Scientist: A tyrosine on one of the target's helices lies against two helices of our 85-residue minibinder. The target is an integrase SAM-like N-terminal domain-containing protein from Acidobacteriota.

Target sequence: MARTIFQTKTSSINRATKAVAATDVSAYCPDLDTWPRSWMGLEKDLPAGEQLLACFRPFIEHLASSTLSRKTIRRHVDNLWMLGGEIIRGLHYDPSLRKMPADRLLRNVIHEDGGPLVHNGSEEQQRSFDSTCRKFHRFLTQSQR

Starting binder: QERVSYAESLGGGGYSEEADIRELRRYLESLIEYVKNNPPSERMLKWFKLLKRALEGYPSSPEVEELLKRVQAYINYLEEKLRQQ

A model of the two together, with the target as the first chain:
Amino acid sequence: MARTIFQTKTSSINRATKAVAATDVSAYCPDLDTWPRSWMGLEKDLPAGEQLLACFRPFIEHLASSTLSRKTIRRHVDNLWMLGGEIIRGLHYDPSLRKMPADRLLRNVIHEDGGPLVHNGSEEQQRSFDSTCRKFHRFLTQSQR
Amino acid sequence: QERVSYAESLGGGGYSEEADIRELRRYLESLIEYVKNNPPSERMLKWFKLLKRALEGYPSSPEVEELLKRVQAYINYLEEKLRQQ
């Protein structure tokens, strides 16, 4: 919304754009900093969860600054929480993954056609989840150098 | 929705090898159902390979060996189908 009006003030735009982006993320996920603790099964899952959150932040900022509707952004954010949960849950069943960098964990589970199979998800929930994972995969591949 | 505990919400009760193996069996059944209803894909193959690695981390037992055989059969099936594409 605000971006369509003021491409003419460089320094004010830069400061306002940063403040808007930070506010937009808080509006969609005010609980973002609690995600690692909401994912963990054991305290030793926290470092992986915090690193994974650091991977998610640029994508959440990207969503918050996009032209997508608020409802659609909220759906993607909810699906990202589920994605983190599925990744961190997997550490219990394969503890060697706790040593893997979070960006590698993430790239191992999201693909051009979707993400992991979500436990207890309906077919409709899986389709919605995969849509978010495809968008995230695209974001990551376009951001790579 | 409140995001309080993802692991507990999915039945993350007590820790035991028996509980873990029961949950991995349940997950295998969900993967199999997905394969029945969707075209083969590289990500499906990766799901089964990850499940194989997880199961290989548990002590050998008749149940673990049975699950590993089922997982390997699906890996072989998916590899063949993907080669035919």

That tyrosine is the target's Y93. What else makes up the site?

Colleague: W81 and R89 sit on helices, while D31 and the stretch from H111 to N120 lie in loops. All structures and binding outcomes here are computed, not measured. Each variant mutates the binder and is compared with the incumbent, the best design so far.

Scientist: Binder D20, in helix 2, hydrogen-bonds to target H92 and leans on Y93. Would D20I impair recognition?

Colleague: No, predicted recognition improves, and D20I is carried forward. Isoleucine gives up H92 but keeps Y93, and binder Y58 gains a hydrogen bond to Y93's backbone. A nonpolar side chain probably suits that aromatic surface better than a charged one.

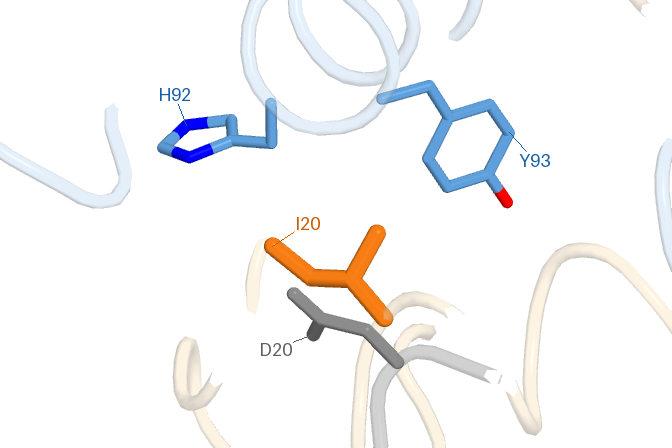
D20I beside target H92 and Y93, with the old side chain gray, the new one orange and target residues blue. Here and below, any dashes link polar atoms that lie close in one sampled model; the text goes by what most predictions agree on, which may be fewer bonds.

Scientist: Loop residue S5 grazes target S38 and M40, and L24 in helix 2 rests on Y93. What's the verdict on S5N with L24M?

Colleague: Favourable: predicted binding improves, and both stay. N5 only brushes S38 and M24 keeps Y93, while binder Y27 now reaches Y93 too. Flexible methionine may help its neighbours settle around the ring, but neither mutation is isolated.

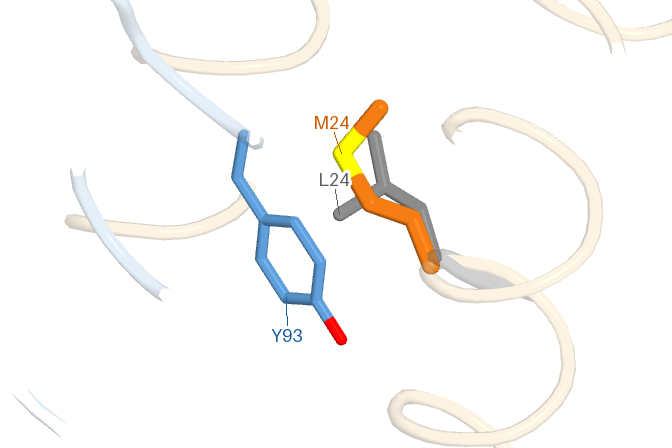
L24M beside target Y93.

Scientist: Binder R3 forms salt bridges with target D31 and D78. Y6, in helix 1, lies against W81 and hydrogen-bonds to E86. A54, in helix 3, touches Y93 and D94. Is R3K with Y6L and A54V an improvement on the incumbent?

Colleague: No, it's predicted to be a big step backward. K3 loses the salt bridges, L6 shifts to target G41, R89 and H92, and V54 keeps only Y93. The binder's N-terminal region seems dislodged, though any of these mutations could contribute.

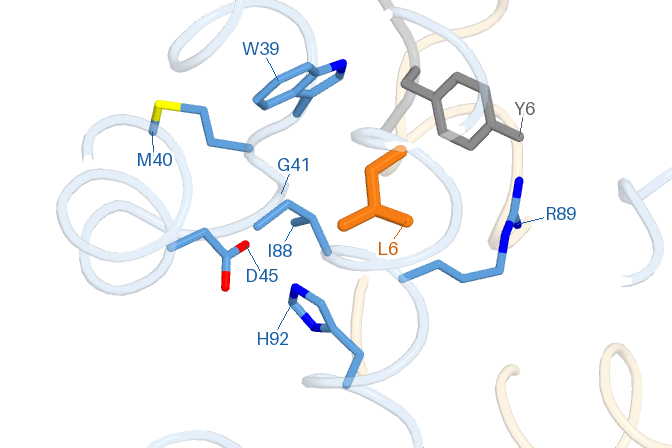
Y6L, with the old binder laid onto the new pose, near target W39, G41, R89 and H92.

Scientist: E23, in helix 2, touches and hydrogen-bonds to target Y93. Is binding worse or better with E23Q?

Colleague: Neither in the model, so the incumbent stands. Glutamine still touches Y93 but hydrogen-bonds to R89 instead, apparently an even trade. The negative charge looks dispensable.

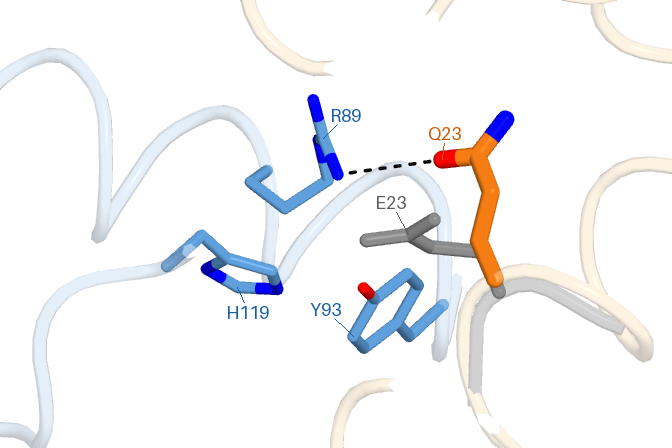
E23Q among target R89, Y93 and H119.

Scientist: Binder A54 sits against target Y93 and D94. Sort A54E: stronger binder, weaker binder or no change?

Colleague: A much weaker binder by prediction, with no reliable docking arrangement. Glutamate probably crowds a tight spot while bringing negative charge close to D94.

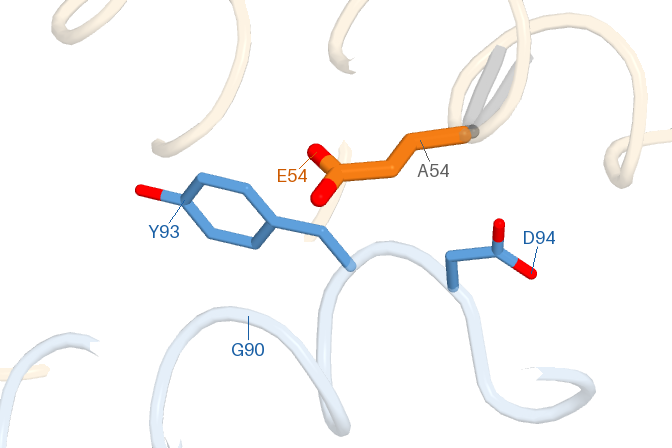
A54E laid onto the earlier design's pose, near target G90, Y93 and D94.

Scientist: Y27, in helix 2, touches target Y93, L117 and H119 and hydrogen-bonds to L117's backbone. A54 still meets Y93 and D94. True or false: Y27M with A54R strengthens binding.

Colleague: False; predicted binding gets far weaker. M27 loses Y93 and the hydrogen bond, and R54 touches only Y93 despite a charge that could suit D94. Every larger residue tried at 54 has fared badly, suggesting limited room, but Y27M may share the blame.

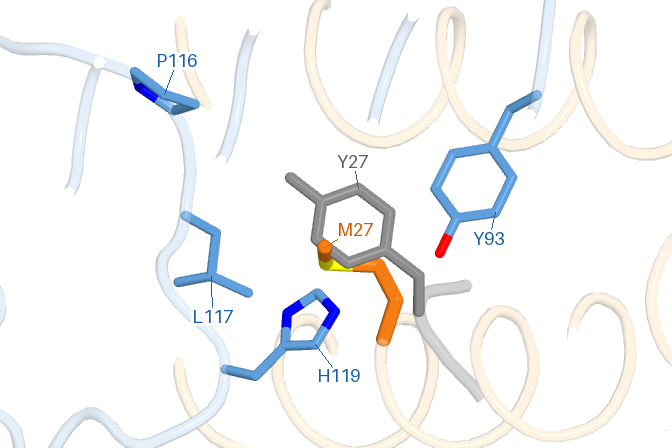
Y27M among target Y93, P116, L117 and H119.

Scientist: Binder V4 skims target W81. In helix 3, L50 skims N108 and V109, and R43 forms salt bridges with D113 and D130 and a hydrogen bond to G115's backbone. Would V4P, R43E and L50K together impair recognition?

Colleague: Yes, severely, according to the model, which finds no trustworthy pose. Reversing a charge beside those aspartates is the likeliest cause, although the mutations aren't separated.

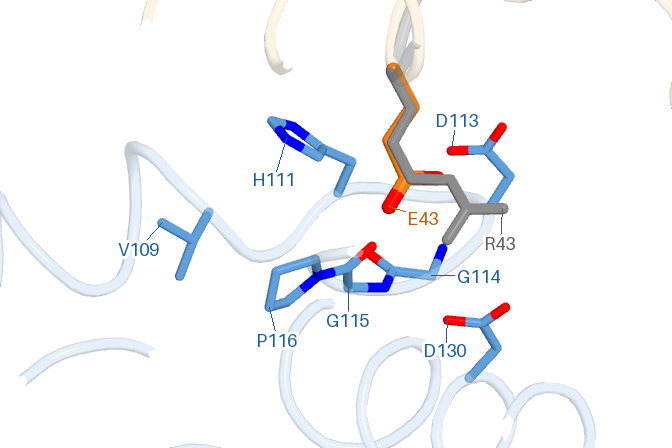
R43E laid onto the earlier design's pose, near target D113, G115 and D130.

Scientist: Binder V4 hardly reaches target W81, S9 in helix 1 hydrogen-bonds to R89, and E23 hydrogen-bonds to Y93. What's the verdict on V4P, S9L and E23Q?

Colleague: Favourable: computed binding improves, and all three join the incumbent. P4 and L9 both settle against W81, Q23 bonds to R89, and binder N5 gains a hydrogen bond to M40's backbone. Since E23Q alone was neutral, nonpolar cover for the tryptophan is the probable gain, though I can't divide the credit.

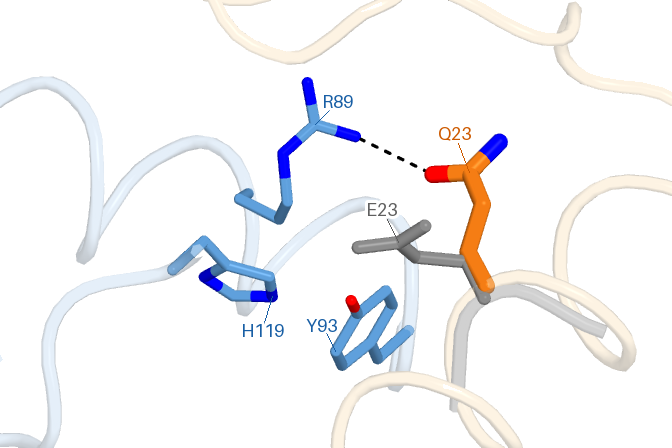
E23Q beside target R89, Y93 and H119.

Scientist: Q1, at the binder's tip, lightly touches target P30 and D31. Does Q1E improve on the incumbent?

Colleague: No, predicted binding is on par, so Q1 stays. E1 makes no lasting contact, and there was probably little to lose.

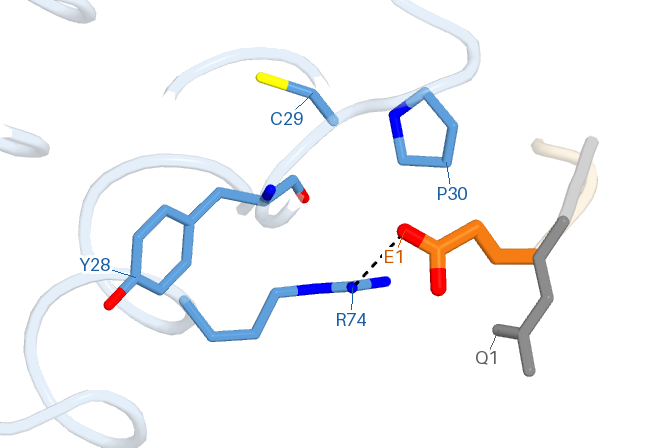
Q1E near target Y28, C29, P30 and R74.

Scientist: L10, in helix 1, touches target R89, H119 and N120. Among the binder's loop residues, Y58 hydrogen-bonds to Y93's backbone and S61 has no stable partner. Is binding worse or better with L10V, Y58K and S61T?

Colleague: Neither, by prediction, and none is kept. V10 retains R89 and H119 and bonds to N120 through its own backbone, K58 preserves the bond to Y93, and T61 remains free. The contacts that matter seem to survive.

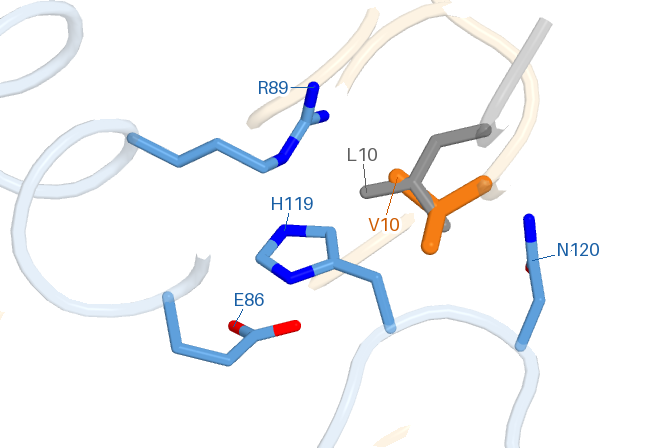
L10V among target E86, R89, H119 and N120.

Scientist: Binder N5 bonds to target M40's backbone, and R43 pairs with D113 and D130. W47, in helix 3, covers P116 and L117 and bonds to G115's backbone. Where do N5S, R43E and W47K together fall: stronger, weaker or no change?

Colleague: Far weaker in the prediction, with no credible pose. R43E again accompanies a collapse, which fits charge repulsion, but removing tryptophan's broad ring from the same target loop could also be costly.

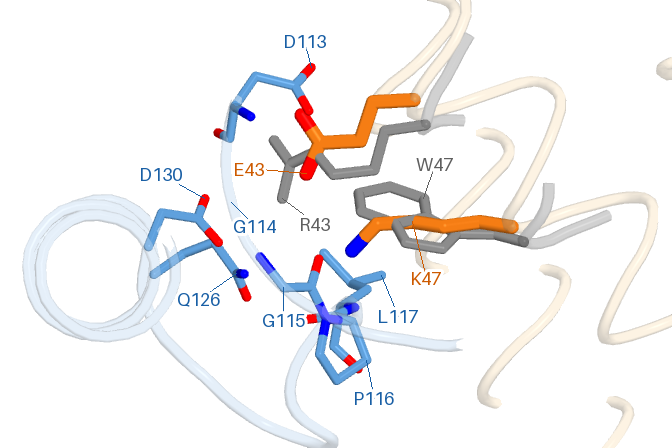
R43E and W47K laid onto the earlier design's pose, near target D113, P116, L117 and D130.

Scientist: Loop residue Y15 touches target G41, L42 and H92, and R43 holds its salt bridges to D113 and D130. True or false: Y15F with R43Y strengthens binding.

Colleague: False; modelled binding drops sharply. F15 keeps the same partners, whereas Y43 touches only G114 and G115 and loses the salt bridges. That points to position 43, and suggests that even an uncharged replacement can't stand in for arginine.

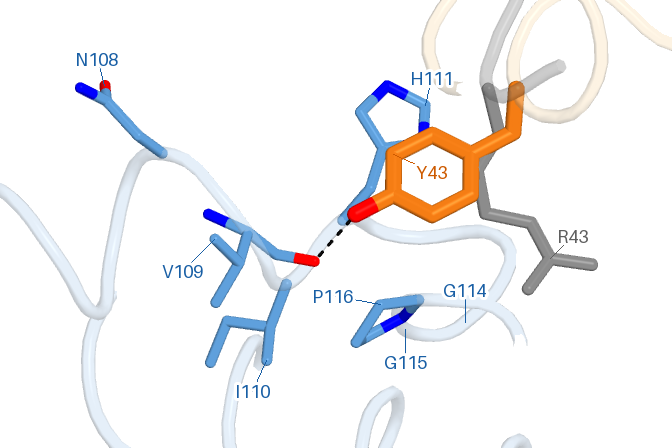
R43Y near target H111, G114, G115 and P116.

Scientist: Binder R3 pairs with target D31 and D78 and lies against W35 and W81. Would R3E impair recognition?

Colleague: Yes, predicted recognition is impaired. E3 has no persistent contact, and neighbouring P4 comes off W81. The aspartates probably repel glutamate. Lysine also lost these salt bridges in its combined variant, so arginine's shape may matter along with its charge.

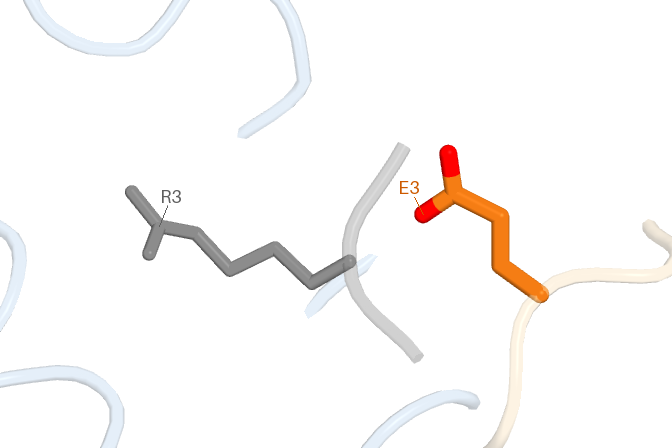
R3E, with the old binder laid onto the new pose and no target residue close enough to draw.

Scientist: Binder Y58 hydrogen-bonds to target Y93's backbone. What's the verdict on Y58K alone?

Colleague: Neutral. Predicted binding is unchanged, and the incumbent stands. Lysine reaches the same backbone, so a hydrogen-bond donor seems sufficient without the ring.

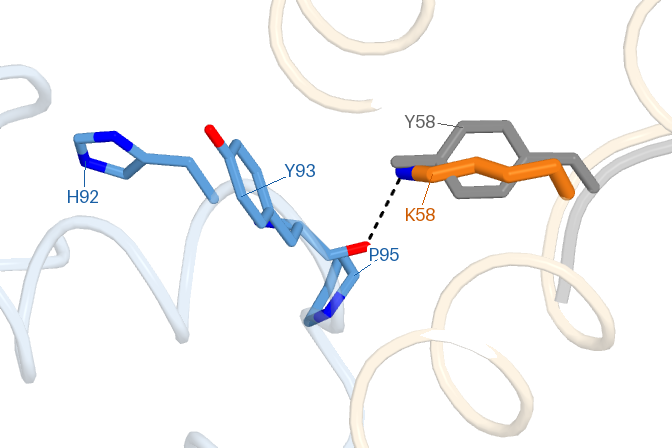
Y58K near target H92, Y93 and P95.

Scientist: Binder E2 just brushes target D31, and N5 bonds to M40's backbone. Is E2D with N5S an improvement?

Colleague: No, it's computed to be on par and isn't adopted. D2 remains marginal, and S5 loses the bond and only grazes S38. That bond looks optional, making N5S an unlikely cause of the collapse with R43E and W47K.

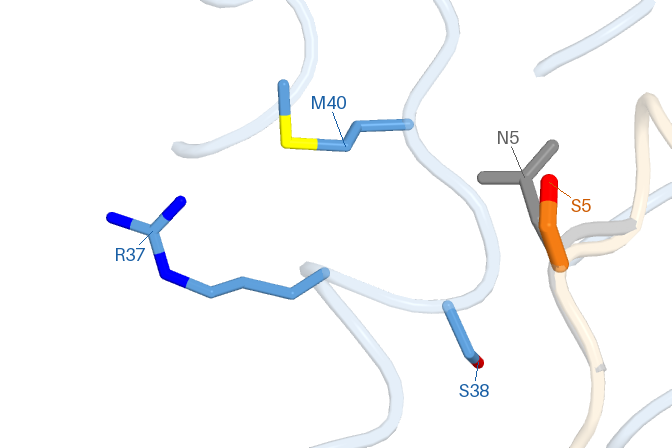
N5S near target R37, S38 and M40.

Scientist: Binder Q23 bonds to target R89 and touches Y93. Y34 in helix 2 rests on L117, and R53 in helix 3 skims D94. Is binding worse or better with Q23L, Y34L and R53F?

Colleague: Much worse, the model predicts, and no dependable pose emerges. Leucine's side chain can't hydrogen-bond at 23, position 34 loses its ring, and 53 loses a positive charge near D94. The contacts don't single out a cause.

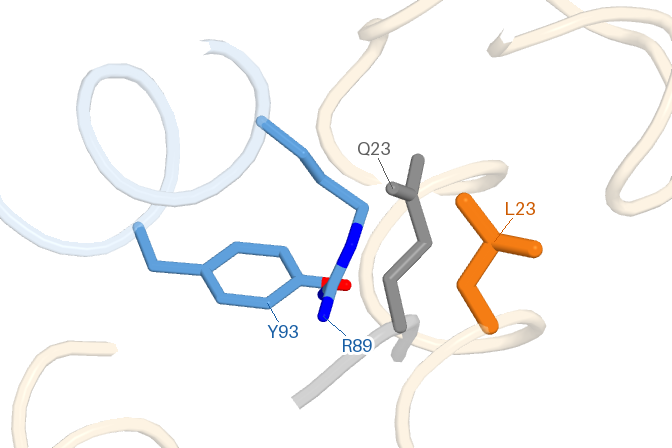
Q23L near target R89 and Y93.

Scientist: Binder L10 lies against target R89, H119 and N120. Sort L10H: stronger, weaker or no change?

Colleague: No predicted change, so leucine stays. H10 touches H119 and bonds to its backbone, while its own backbone bonds to R89. With valine also tolerated, this position appears to accept either nonpolar or polar contacts.

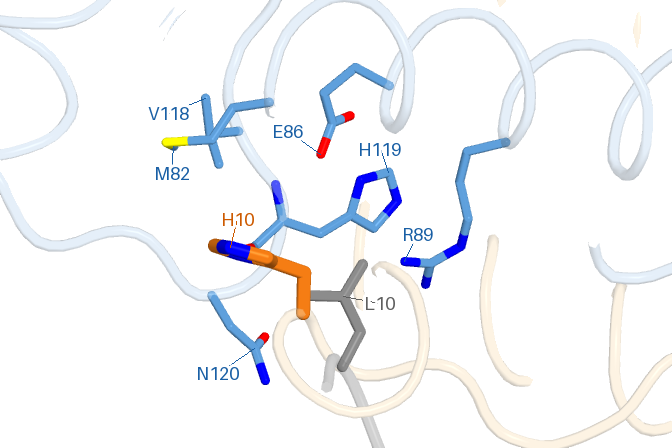
L10H among target R89, V118, H119 and N120.

Scientist: Binder Y27 spans target Y93, L117 and H119, bonding to L117's backbone. True or false: Y27N strengthens binding.

Colleague: False; predicted binding weakens. N27 keeps Y93 and hydrogen-bonds to H119 but loses L117, and binder L10 and W47 lose contacts with that loop too. Tyrosine's reach and hydroxyl probably secure the loop, consistent with methionine also losing the backbone bond.

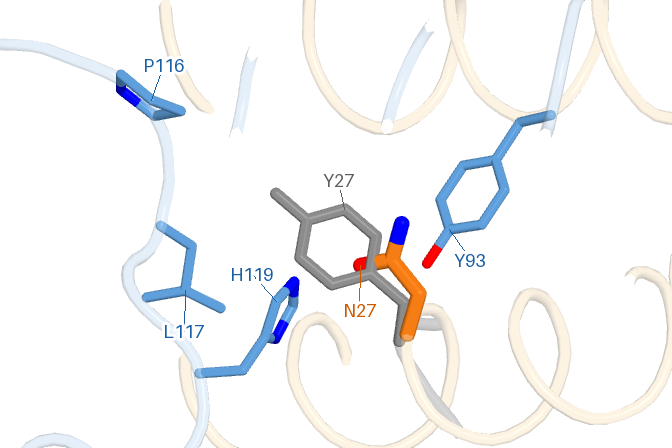
Y27N among target Y93, P116, L117 and H119.

Scientist: Binder L9 rests on target W81. Would L9I impair recognition?

Colleague: No, modelled recognition stays steady, and the incumbent remains. Isoleucine also lies against W81, so nonpolar bulk probably matters more than exact branching.

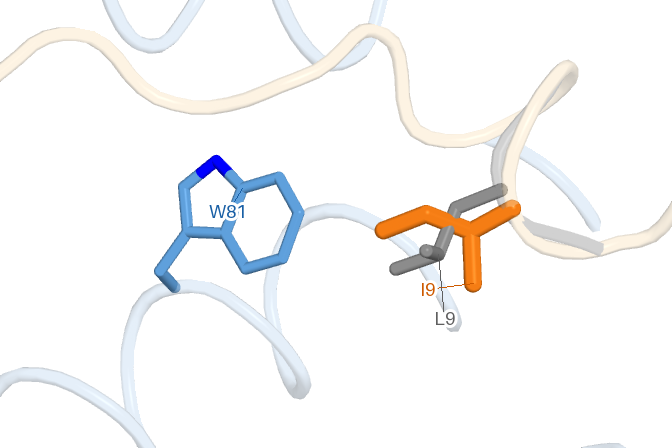
L9I beside target W81.

Scientist: Which design comes out best overall?

Colleague: The one carrying V4P, S5N, S9L, D20I, E23Q and L24M. It has a confidently modelled interface and is predicted to bind far better than the start.

Final binder: QERPNYAELLGGGGYSEEAIIRQMRRYLESLIEYVKNNPPSERMLKWFKLLKRALEGYPSSPEVEELLKRVQAYINYLEEKLRQQ

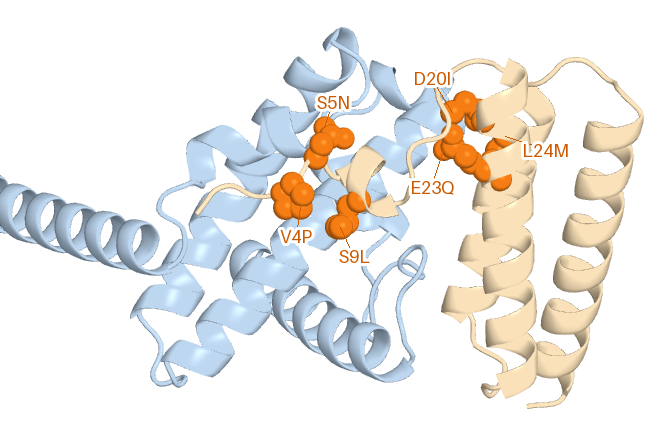
The final complex, with the target pale blue, the binder pale orange and side chains that differ from the start as orange spheres.

Scientist: So what does this target want from a binder?

Colleague: The predictions favor arginine at binder positions 3 and 43, facing the target's D31 with D78 and D113 with D130. They favor nonpolar cover for the exposed rings: P4 and leucine or isoleucine at 9 against W81, and I20 and M24 against Y93. Position 27 suits a tyrosine linking Y93 to the L117 loop, and 54 suits a small alanine.

Binder Y6, Y34 and W47 supply aromatic contacts that look worth keeping, though they changed only in combinations. Position 23 takes glutamate or glutamine, and 1, 2, 5, 10, 58 and 61 tolerate the replacements tried. The predictions argue against acidic residues facing the target's aspartates, bulk at 54 and a short side chain at 27.